User: The target is bacterial small ribosomal subunit protein bS20.

Target sequence: MATHKSALKRHRQNLKRRERNRQVKGGIRKGAKRVRMAVEAGDIELAQEWLAITIKRLDKAAEKGVIHKNNAARRKSRLTRLVNQAAAAQAQ

Starting antibody Fv, with heavy (HC) and light (LC) chains each numbered sequentially: VH: QVQLVESGGGVVRPGRSLRLSCAASGFSLAFRTMNWVRQAPGKGLEWVAYINYDGSEKYYRDSVKGRFTISRDDSKNTLYLQMNSLRTEDTAVYYCARARIIRIGRGELAETLNVWGLGTTVTVSS VL: DIVMTQSPLSLSVTPGEPASISCRSSQSLVSSSGTNLLDWYLQKPGHSPQLLIYLAANRFSGVPDRFSGSGSGTEYTLKISRVEAEDVGVYYCMQTFEWPWTFGQGTKLEIK

Computed backbone of the complex, before any changes:
């Protein structure tokens, strides 16, 4: 009886955690897509703003343990390089 | 040229409604944070309303909360302010303003109003 | 609400001379990352406001280097090293630390 109640409580908490993690990961994917779309459109200012937003999402996700800190660092580096390369090309 | 042009101002009696428009040109409004700021005749600047990049967050100054609604239509590249139950103290020039999002630390962002519109005049009088 | 208090409310400056405008907040504007969430705007006569200084000390693109910002916590200063005729207008500080965002009452700068 006590084990059954504890299992149900753990199950409800796990479902809430999975949904929050899914939303966090979804927000990262959307942010990264918006950075890439802005770069493709040549809108470097918008790309830089969405890079800042997406980096915040990656940092928060790593802090909450949704993704590993090394994963977050790699994703930030790749997106930052993409935007910086696009900014340099537009300046030419 | 990056530009914001407001319209829809006019002279109305107290209790009436107006809808202000802010047309963006030279850039896409999509995925950008926008604001309304007003200035009563001979007075200083007063922030009115905020809408984030996807419309999921809106904030208002207390004196307009429940009466004003900020909205966006990114397909028309236009920001709106619906103003209901207008009062004489709402008389002002209304500016729309685009915010720039700046990373200031781990997990923190700041915003600053780097592009301002030309303004549209709203006069509420009996 | 955070109250922003500017001093002076009006000043008259001889061209070529320095000017200083202060802005005091009713509470600290320092974010958890240590950043001062205060901006400065200029409204020239007959024009819309324009951004001058963001995050207390950063000049916005195209703003002449005679403009500088400083301060932290609850006290902030905008300085103009040598005032020019084009600098006339009303200067506003604004905090973005918390909702609602609030402006100071403005400082009118005139040439004398």
């Amino acid at each position: 009886m006590a084990t059954h109640k504890s299992a149900l409580k753990r199950h409800r908490q796990n479902l809430k955690r999975r949904e929050r993690n899914r939303q966090v990961k979804g927000g990262i994917r959307k942010g990264a897509k918006r950075v890439r779309m802005a770069v493709e459109a040549g809108d470097i200012e918008l790309a830089q703003e969405w890079l800042a937003i997406t980096i915040k999402r990656l940092d928060k996700a790593a802090e909450k343990g949704v993704i590993h800190k090394n994963n977050a660092a790699r994703r930030k580096s790749r997106l930052t390089r993409l935007v910086n390369q696009a900014a340099a090309a537009q300046a030419q | 040229q990056v530009q914001l042009v407001e319209s829809g101002g006019g002279v109305v009696r107290p209790g009436r409604s107006l809808r202000l428009s802010c047309a963006a040109s030279g850039f896409s409004l999509a995925f950008r944070t926008m604001n309304w700021v007003r200035q009563a005749p001979g007075k200083g600047l007063e922030w009115v309303a905020y809408i984030n990049y996807d419309g999921s967050e809106k904030y208002y100054r207390d004196s307009v909360k429940g009466r004003f609604t900020i909205s966006r239509d990114d397909s028309k590249n236009t920001l709106y302010l619906q103003m209901n139950s207008l009062r004489t103290e709402d008389t002002a020039v209304y500016y729309c303003a685009r915010a720039r999002i700046i990373r200031i630390g781990r997990g923190e962002l700041a915003e600053t109003l780097n592009v301002w519109g030309l303004g549209t005049t709203v006069t509420v009088s009996s | 609400d955070i109250v922003m208090t500017q001093s002076p409310l009006s000043l008259s400056v001889t061209p070529g001379e320095p000017a200083s405008i202060s802005c005091r907040s009713s509470q600290s504007l320092v974010s958890s990352s240590g950043t001062n969430l205060l901006d400065w705007y200029l409204q020239k006569p007959g024009h819309s406001p324009q951004l001058l200084i963001y995050l207390a000390a950063n000049r916005f693109s195209g703003v002449p280097d005679r403009f500088s910002g400083s301060g932290s916590g609850t006290e902030y200063t905008l300085k103009i090293s040598r005032v020019e005729a084009e600098d006339v207008g009303v200067y506003y500080c604004m905090q973005t630390f918390e909702w609602p965002w609030t402006f100071g009452q403005g400082t009118k700068l005139e040439i004398k």

Advisor: Every structure and binding effect discussed here is a computational prediction, not a measurement.

User: HC Phe31, in CDR-H1, rests against target Arg34 and Trp50 and has a backbone hydrogen bond to Trp50. Does threonine in its place weaken the interaction?

Advisor: Yes, the predicted interaction weakens. The mutant has no reliable pose, so its contacts are unknown. A small polar side chain probably cannot cover the target's tryptophan as a phenyl ring does. The start remains the running best.

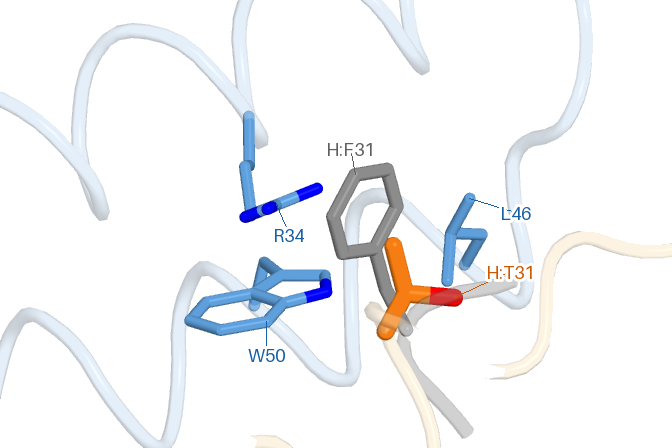
Threonine in place of HC Phe31 near target Arg34, Leu46 and Trp50, with the old side chain gray, the new one orange and target residues blue. In every panel, a dashed line is a polar contact in that particular model; the text goes by what most predictions agree on, which may be fewer bonds.

User: HC Ile101, in CDR-H3, lies against target Ile53. Verdict on proline in its place?

Advisor: Detrimental in the prediction, with no dependable placement on the target. Proline restricts the backbone and removes its amide hydrogen, which may distort the loop as well as cost a hydrophobic contact.

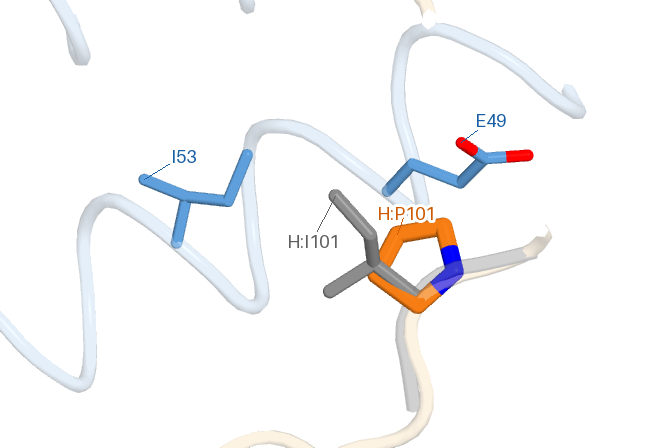
Proline in place of HC Ile101, overlaid on the earlier design's pose, with target Glu49 and Ile53.

User: HC Arg98 forms a salt bridge with target Glu45. How does histidine in its place change binding?

Advisor: It boosts predicted binding, and this mutant becomes the running best. HC His98 trades the salt bridge for a hydrogen bond to target Glu49, and HC Ile101 gains a backbone hydrogen bond to the same glutamate. The shorter side chain may let CDR-H3 settle better against the helix.

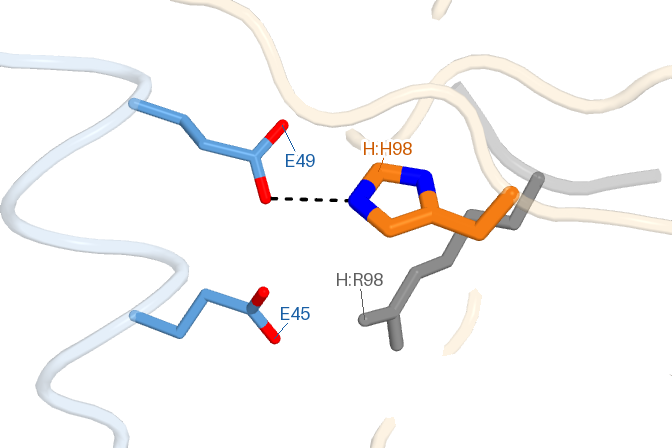
Histidine in place of HC Arg98, with target Glu45 and Glu49.

User: HC Arg103 now contacts target Ala52 and Ile55 and forms a salt bridge with Asp59, close to the like charge of target Lys76. Does valine in its place weaken the interaction?

Advisor: Yes, the modelled interaction weakens greatly, and no trustworthy pose emerges. Valine removes the possible repulsion, but is probably too short to span the target surface from Ala52 to Asp59.

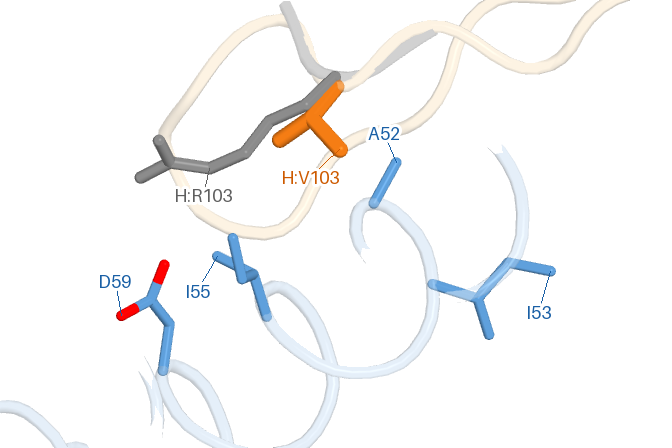
Valine in place of HC Arg103, overlaid on the earlier design's pose, with target Ala52, Ile53, Ile55 and Asp59.

User: HC Tyr53, in CDR-H2, sits against target Trp50 and Ile53 and hydrogen-bonds to Arg57. Verdict on leucine in its place?

Advisor: Strongly detrimental, as computed, and the binding geometry becomes uncertain. Leucine is hydrophobic but has neither the flat ring nor the hydroxyl, so it probably gives up both packing and the hydrogen bond.

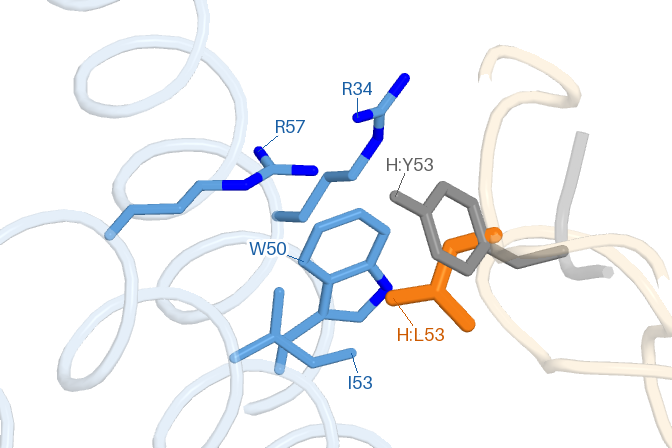
Leucine in place of HC Tyr53, with target Arg34, Trp50, Ile53 and Arg57.

User: HC Glu108 only grazes target Lys56. What does aspartate in its place do to binding?

Advisor: It leaves predicted binding about as is, and the running best keeps glutamate. HC Asp108 makes no persistent target contact, and HC Arg106 loses its packing and salt bridge with target Asp59. That suggests these contacts contribute little overall here.

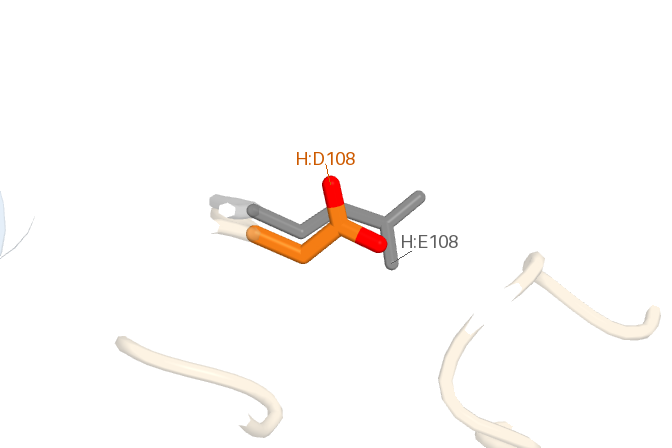
Aspartate in place of HC Glu108, with no target residue near enough to be drawn.

User: In the running best, HC Ile101 touches target Glu49 and Ile53 and has its backbone hydrogen bond to Glu49. Does proline in place of Ile101 weaken the interaction in this setting?

Advisor: Yes, it is predicted to weaken it severely, leaving no credible pose. Proline cannot donate a backbone hydrogen bond, which may explain why it costs more now that the bond to target Glu49 is there to lose.

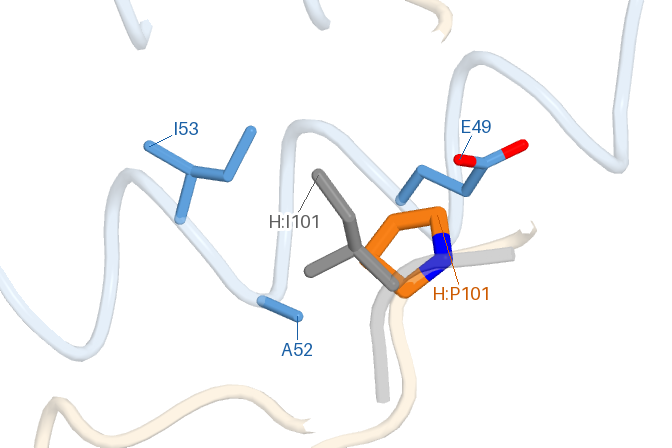
Proline in place of HC Ile101, overlaid on the earlier design's pose, with target Glu49, Ala52 and Ile53.

User: HC Leu109 nestles among target Ala52, Ile53 and Lys56. Verdict on tryptophan in its place?

Advisor: Highly detrimental in the prediction. The mutant cannot be placed with confidence; the likely trouble is that a bulky indole does not fit where leucine meets the helix.

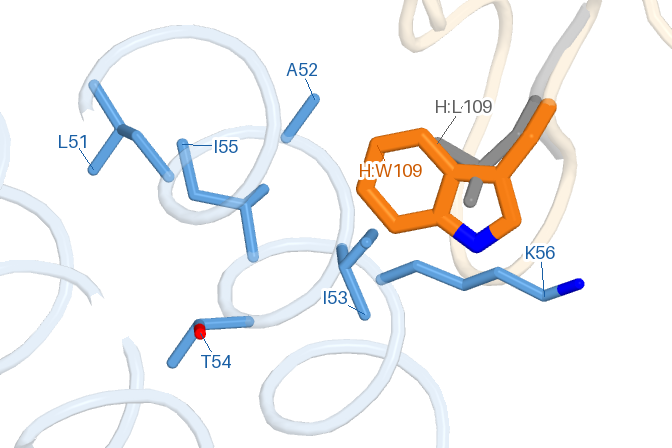
Tryptophan in place of HC Leu109, overlaid on the earlier design's pose, with target residues including Ala52, Ile53 and Lys56.

User: HC Ala99 has only marginal contact with target Glu49. Briefly, how does serine in its place change binding?

Advisor: It boosts computed binding greatly, and joins HC His98 in the running best. Serine also just brushes target Glu49, so the contacts do not explain the gain. Its hydroxyl might help hold the loop's shape.

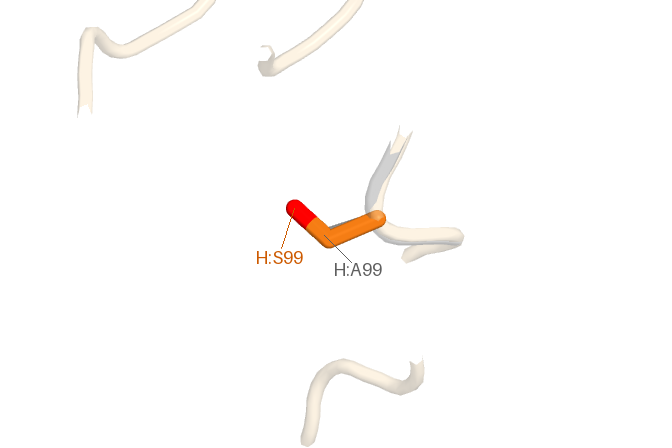
Serine in place of HC Ala99, with no target residue near enough to be drawn.

User: HC Arg32 forms salt bridges with target Asp43, Glu45 and Glu49 and leans on Leu46. HC Tyr53 still meets target Trp50, Ile53 and Arg57. Do tyrosine in place of Arg32 and phenylalanine in place of Tyr53 together weaken the interaction?

Advisor: Yes, the predicted interaction is far weaker, with no well-defined pose. One mutation removes the positive charge facing an acidic patch, and the other removes the hydroxyl that bonds to target Arg57. Either or both could be responsible.

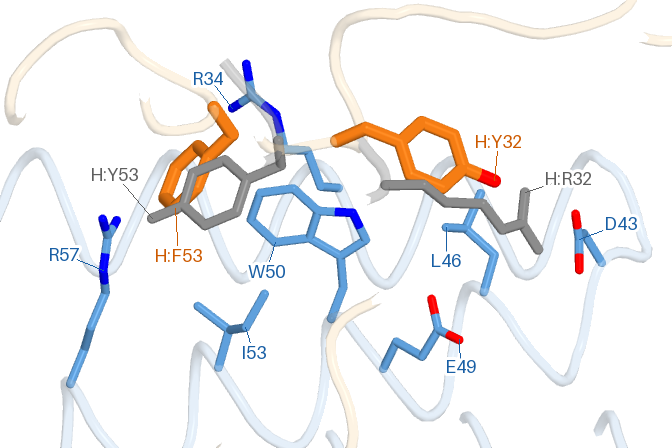
Tyrosine in place of HC Arg32 and phenylalanine in place of HC Tyr53, with target residues including Asp43, Glu49, Trp50 and Arg57.

User: HC Arg100 lies along target Glu45 and Glu49 and hydrogen-bonds to Gln48, while HC Ile102 hardly reaches target Ala52. Verdict on histidine in place of Arg100 with arginine in place of Ile102?

Advisor: Beneficial, as modelled, and both enter the running best. HC His100 keeps contact with the glutamates but lacks the bond to target Gln48, and HC Arg102 only skims target Ala52. HC Asn114 also loses a hydrogen bond to target Glu45. These contacts do not account for the improvement, and neither mutation can be credited alone.

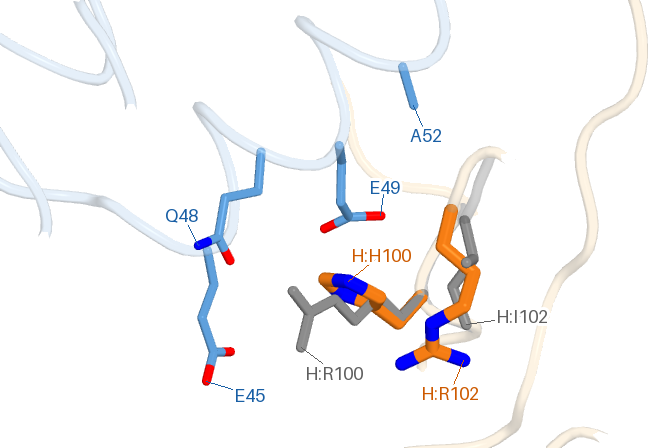
Histidine in place of HC Arg100 and arginine in place of HC Ile102, with target Glu45, Gln48, Glu49 and Ala52.

User: HC Arg32 now pairs with target Asp43 and Glu49 and touches Leu46. HC Gly107 lightly brushes target Lys56, Asp59 and Lys60. How do histidine in place of Arg32 and alanine in place of Gly107 change binding?

Advisor: They erode predicted binding sharply, and the new contacts cannot be assigned. Histidine is shorter and mostly neutral, so probably serves the acidic patch poorly, while alanine may disfavor a turn that glycine allows. Their effects cannot be separated here.

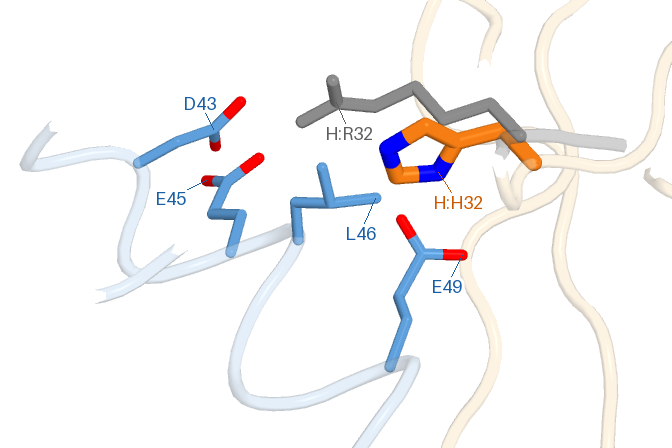
Histidine in place of HC Arg32, overlaid on the earlier design's pose, with target Asp43, Glu45, Leu46 and Glu49.

User: HC Phe31 still covers target Arg34 and Trp50, and HC Leu109 meets target Ala52, Ile53 and Lys56. With valine in place of Phe31 and phenylalanine in place of Leu109, does the interaction weaken or tighten?

Advisor: It weakens greatly in the prediction, without a reliable pose. Shrinking HC residue 31 and enlarging HC residue 109 echo the earlier threonine and tryptophan mutants, so both may contribute.

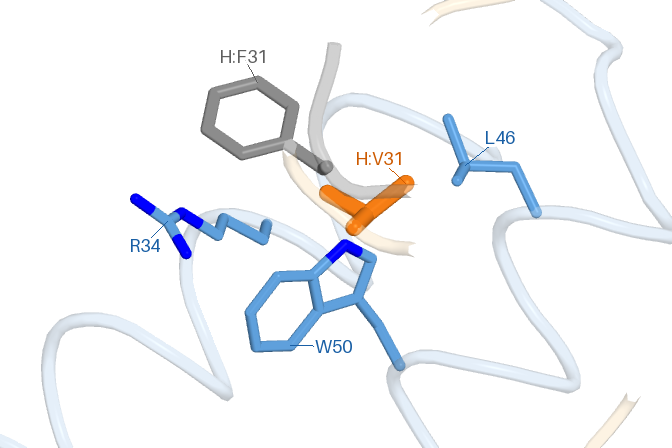
Valine in place of HC Phe31, with target Arg34, Leu46 and Trp50.

User: HC Phe31 has those same contacts, and HC His100 rests on target Glu45 and Glu49. Verdict on asparagine in place of Phe31 with arginine back in place of His100?

Advisor: Strongly detrimental, as computed. HC Asn31 retains the contacts with target Arg34 and Trp50, including the backbone bond, and adds a hydrogen bond to Arg34. HC Arg100 regains its bond to target Gln48 and touches Glu49 but not Glu45, while HC Ile101 stops packing against Glu49. Added hydrogen bonds may not repay the lost aromatic surface and loop packing, though neither mutation is isolated.

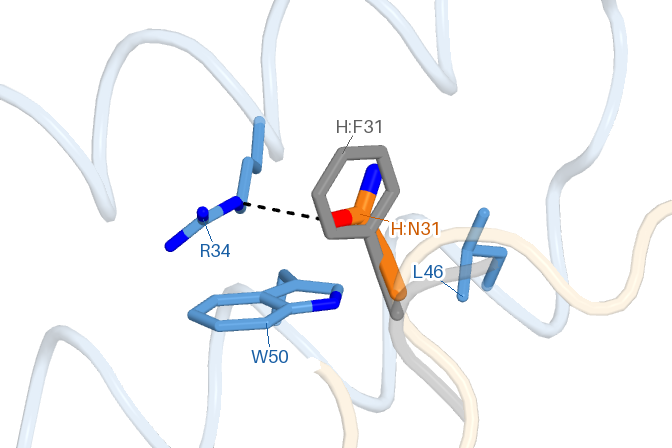
Asparagine in place of HC Phe31, with target Arg34, Leu46 and Trp50.

User: HC Arg103 touches target Ala52 and Ile55, and HC Arg106 lies against target Asp59. Both form salt bridges with Asp59 and sit near target Lys76. How do tyrosine in place of Arg103 and valine in place of Arg106 change binding?

Advisor: They boost predicted binding, and both join the running best. HC Tyr103 spans target Ala52, Ile55 and Asp59 and hydrogen-bonds to that aspartate. HC Val106 keeps contact with it, and HC Gly107 gains a backbone hydrogen bond to it. The pair probably relieves repulsion from target Lys76 while preserving the reach that valine at HC 103 lacks.

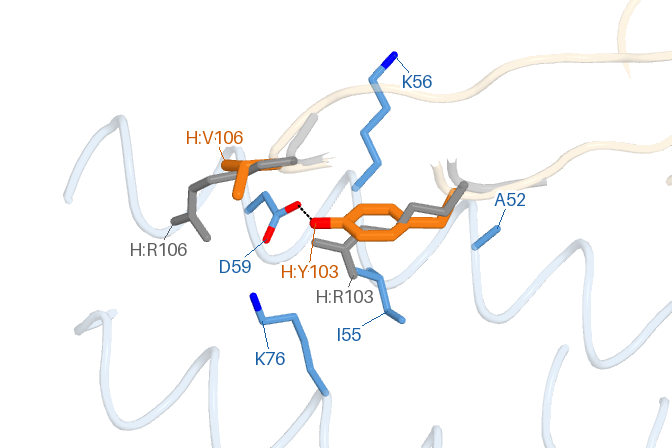
Tyrosine in place of HC Arg103 and valine in place of HC Arg106, with target Ala52, Ile55, Lys56, Asp59 and Lys76.

User: HC Phe31 remains against target Arg34 and Trp50, and HC Gly105 scarcely contacts target Asp59. Do methionine in place of Phe31 and arginine in place of Gly105 weaken the interaction?

Advisor: Yes, the modelled interaction weakens. HC Met31 keeps the old packing and backbone bond and also reaches target Leu46, while HC Arg105 stays at the fringe of target Asp59. The contacts give no clear cause; losing either the ring or glycine's flexibility could matter.

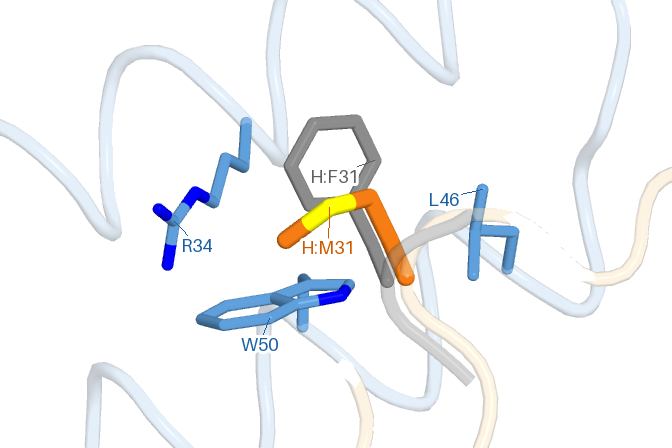
Methionine in place of HC Phe31, with target Arg34, Leu46 and Trp50.

User: Which design is best overall?

Advisor: The one carrying HC His98, Ser99, His100, Arg102, Tyr103 and Val106, with the LC unchanged. It is predicted to bind far better than the start, and its interface is modelled with confidence.

Its sequence: VH: QVQLVESGGGVVRPGRSLRLSCAASGFSLAFRTMNWVRQAPGKGLEWVAYINYDGSEKYYRDSVKGRFTISRDDSKNTLYLQMNSLRTEDTAVYYCAHSHIRYIGVGELAETLNVWGLGTTVTVSS VL: DIVMTQSPLSLSVTPGEPASISCRSSQSLVSSSGTNLLDWYLQKPGHSPQLLIYLAANRFSGVPDRFSGSGSGTEYTLKISRVEAEDVGVYYCMQTFEWPWTFGQGTKLEIK

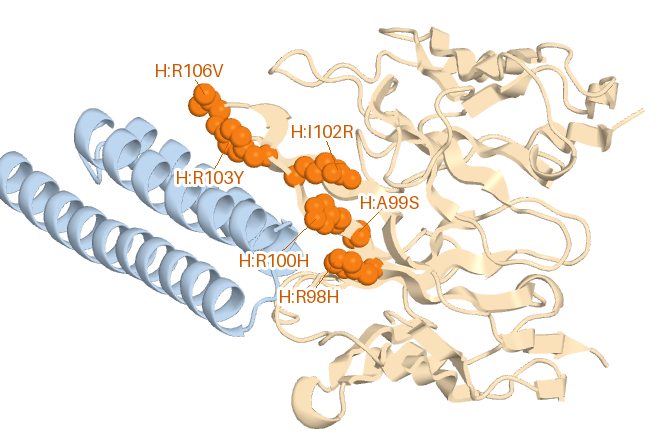
The whole final complex, with the target pale blue, the binder pale orange and side chains that differ from the start as orange spheres.

User: What does this target want from a binder?

Advisor: The predictions favor HC loops that cover the helical surface around target Trp50 and Ile53 and engage the acidic residues on either side. The center suits aromatic HC Phe31 and Tyr53, with aliphatic HC Ile101 and Leu109 alongside.

Toward target Asp43 and Glu49, they favor the long, positive HC Arg32, plus hydrogen bonds to Glu49 from HC His98 and the Ile101 backbone. HC Ser99 and the His100 and Arg102 pair also help, for reasons the contacts leave open. Target Asp59 has Lys76 nearby, and there neutral HC Tyr103 and Val106 together, supported by the Gly107 backbone, fare better than arginines.

The predictions argue against proline at HC 101, leucine at HC 53, a short side chain like valine at HC 103 and bulky rings at HC 109. Every mutant lacking HC Phe31 or Arg32 also fares worse, although most carry a second mutation, so both are best retained.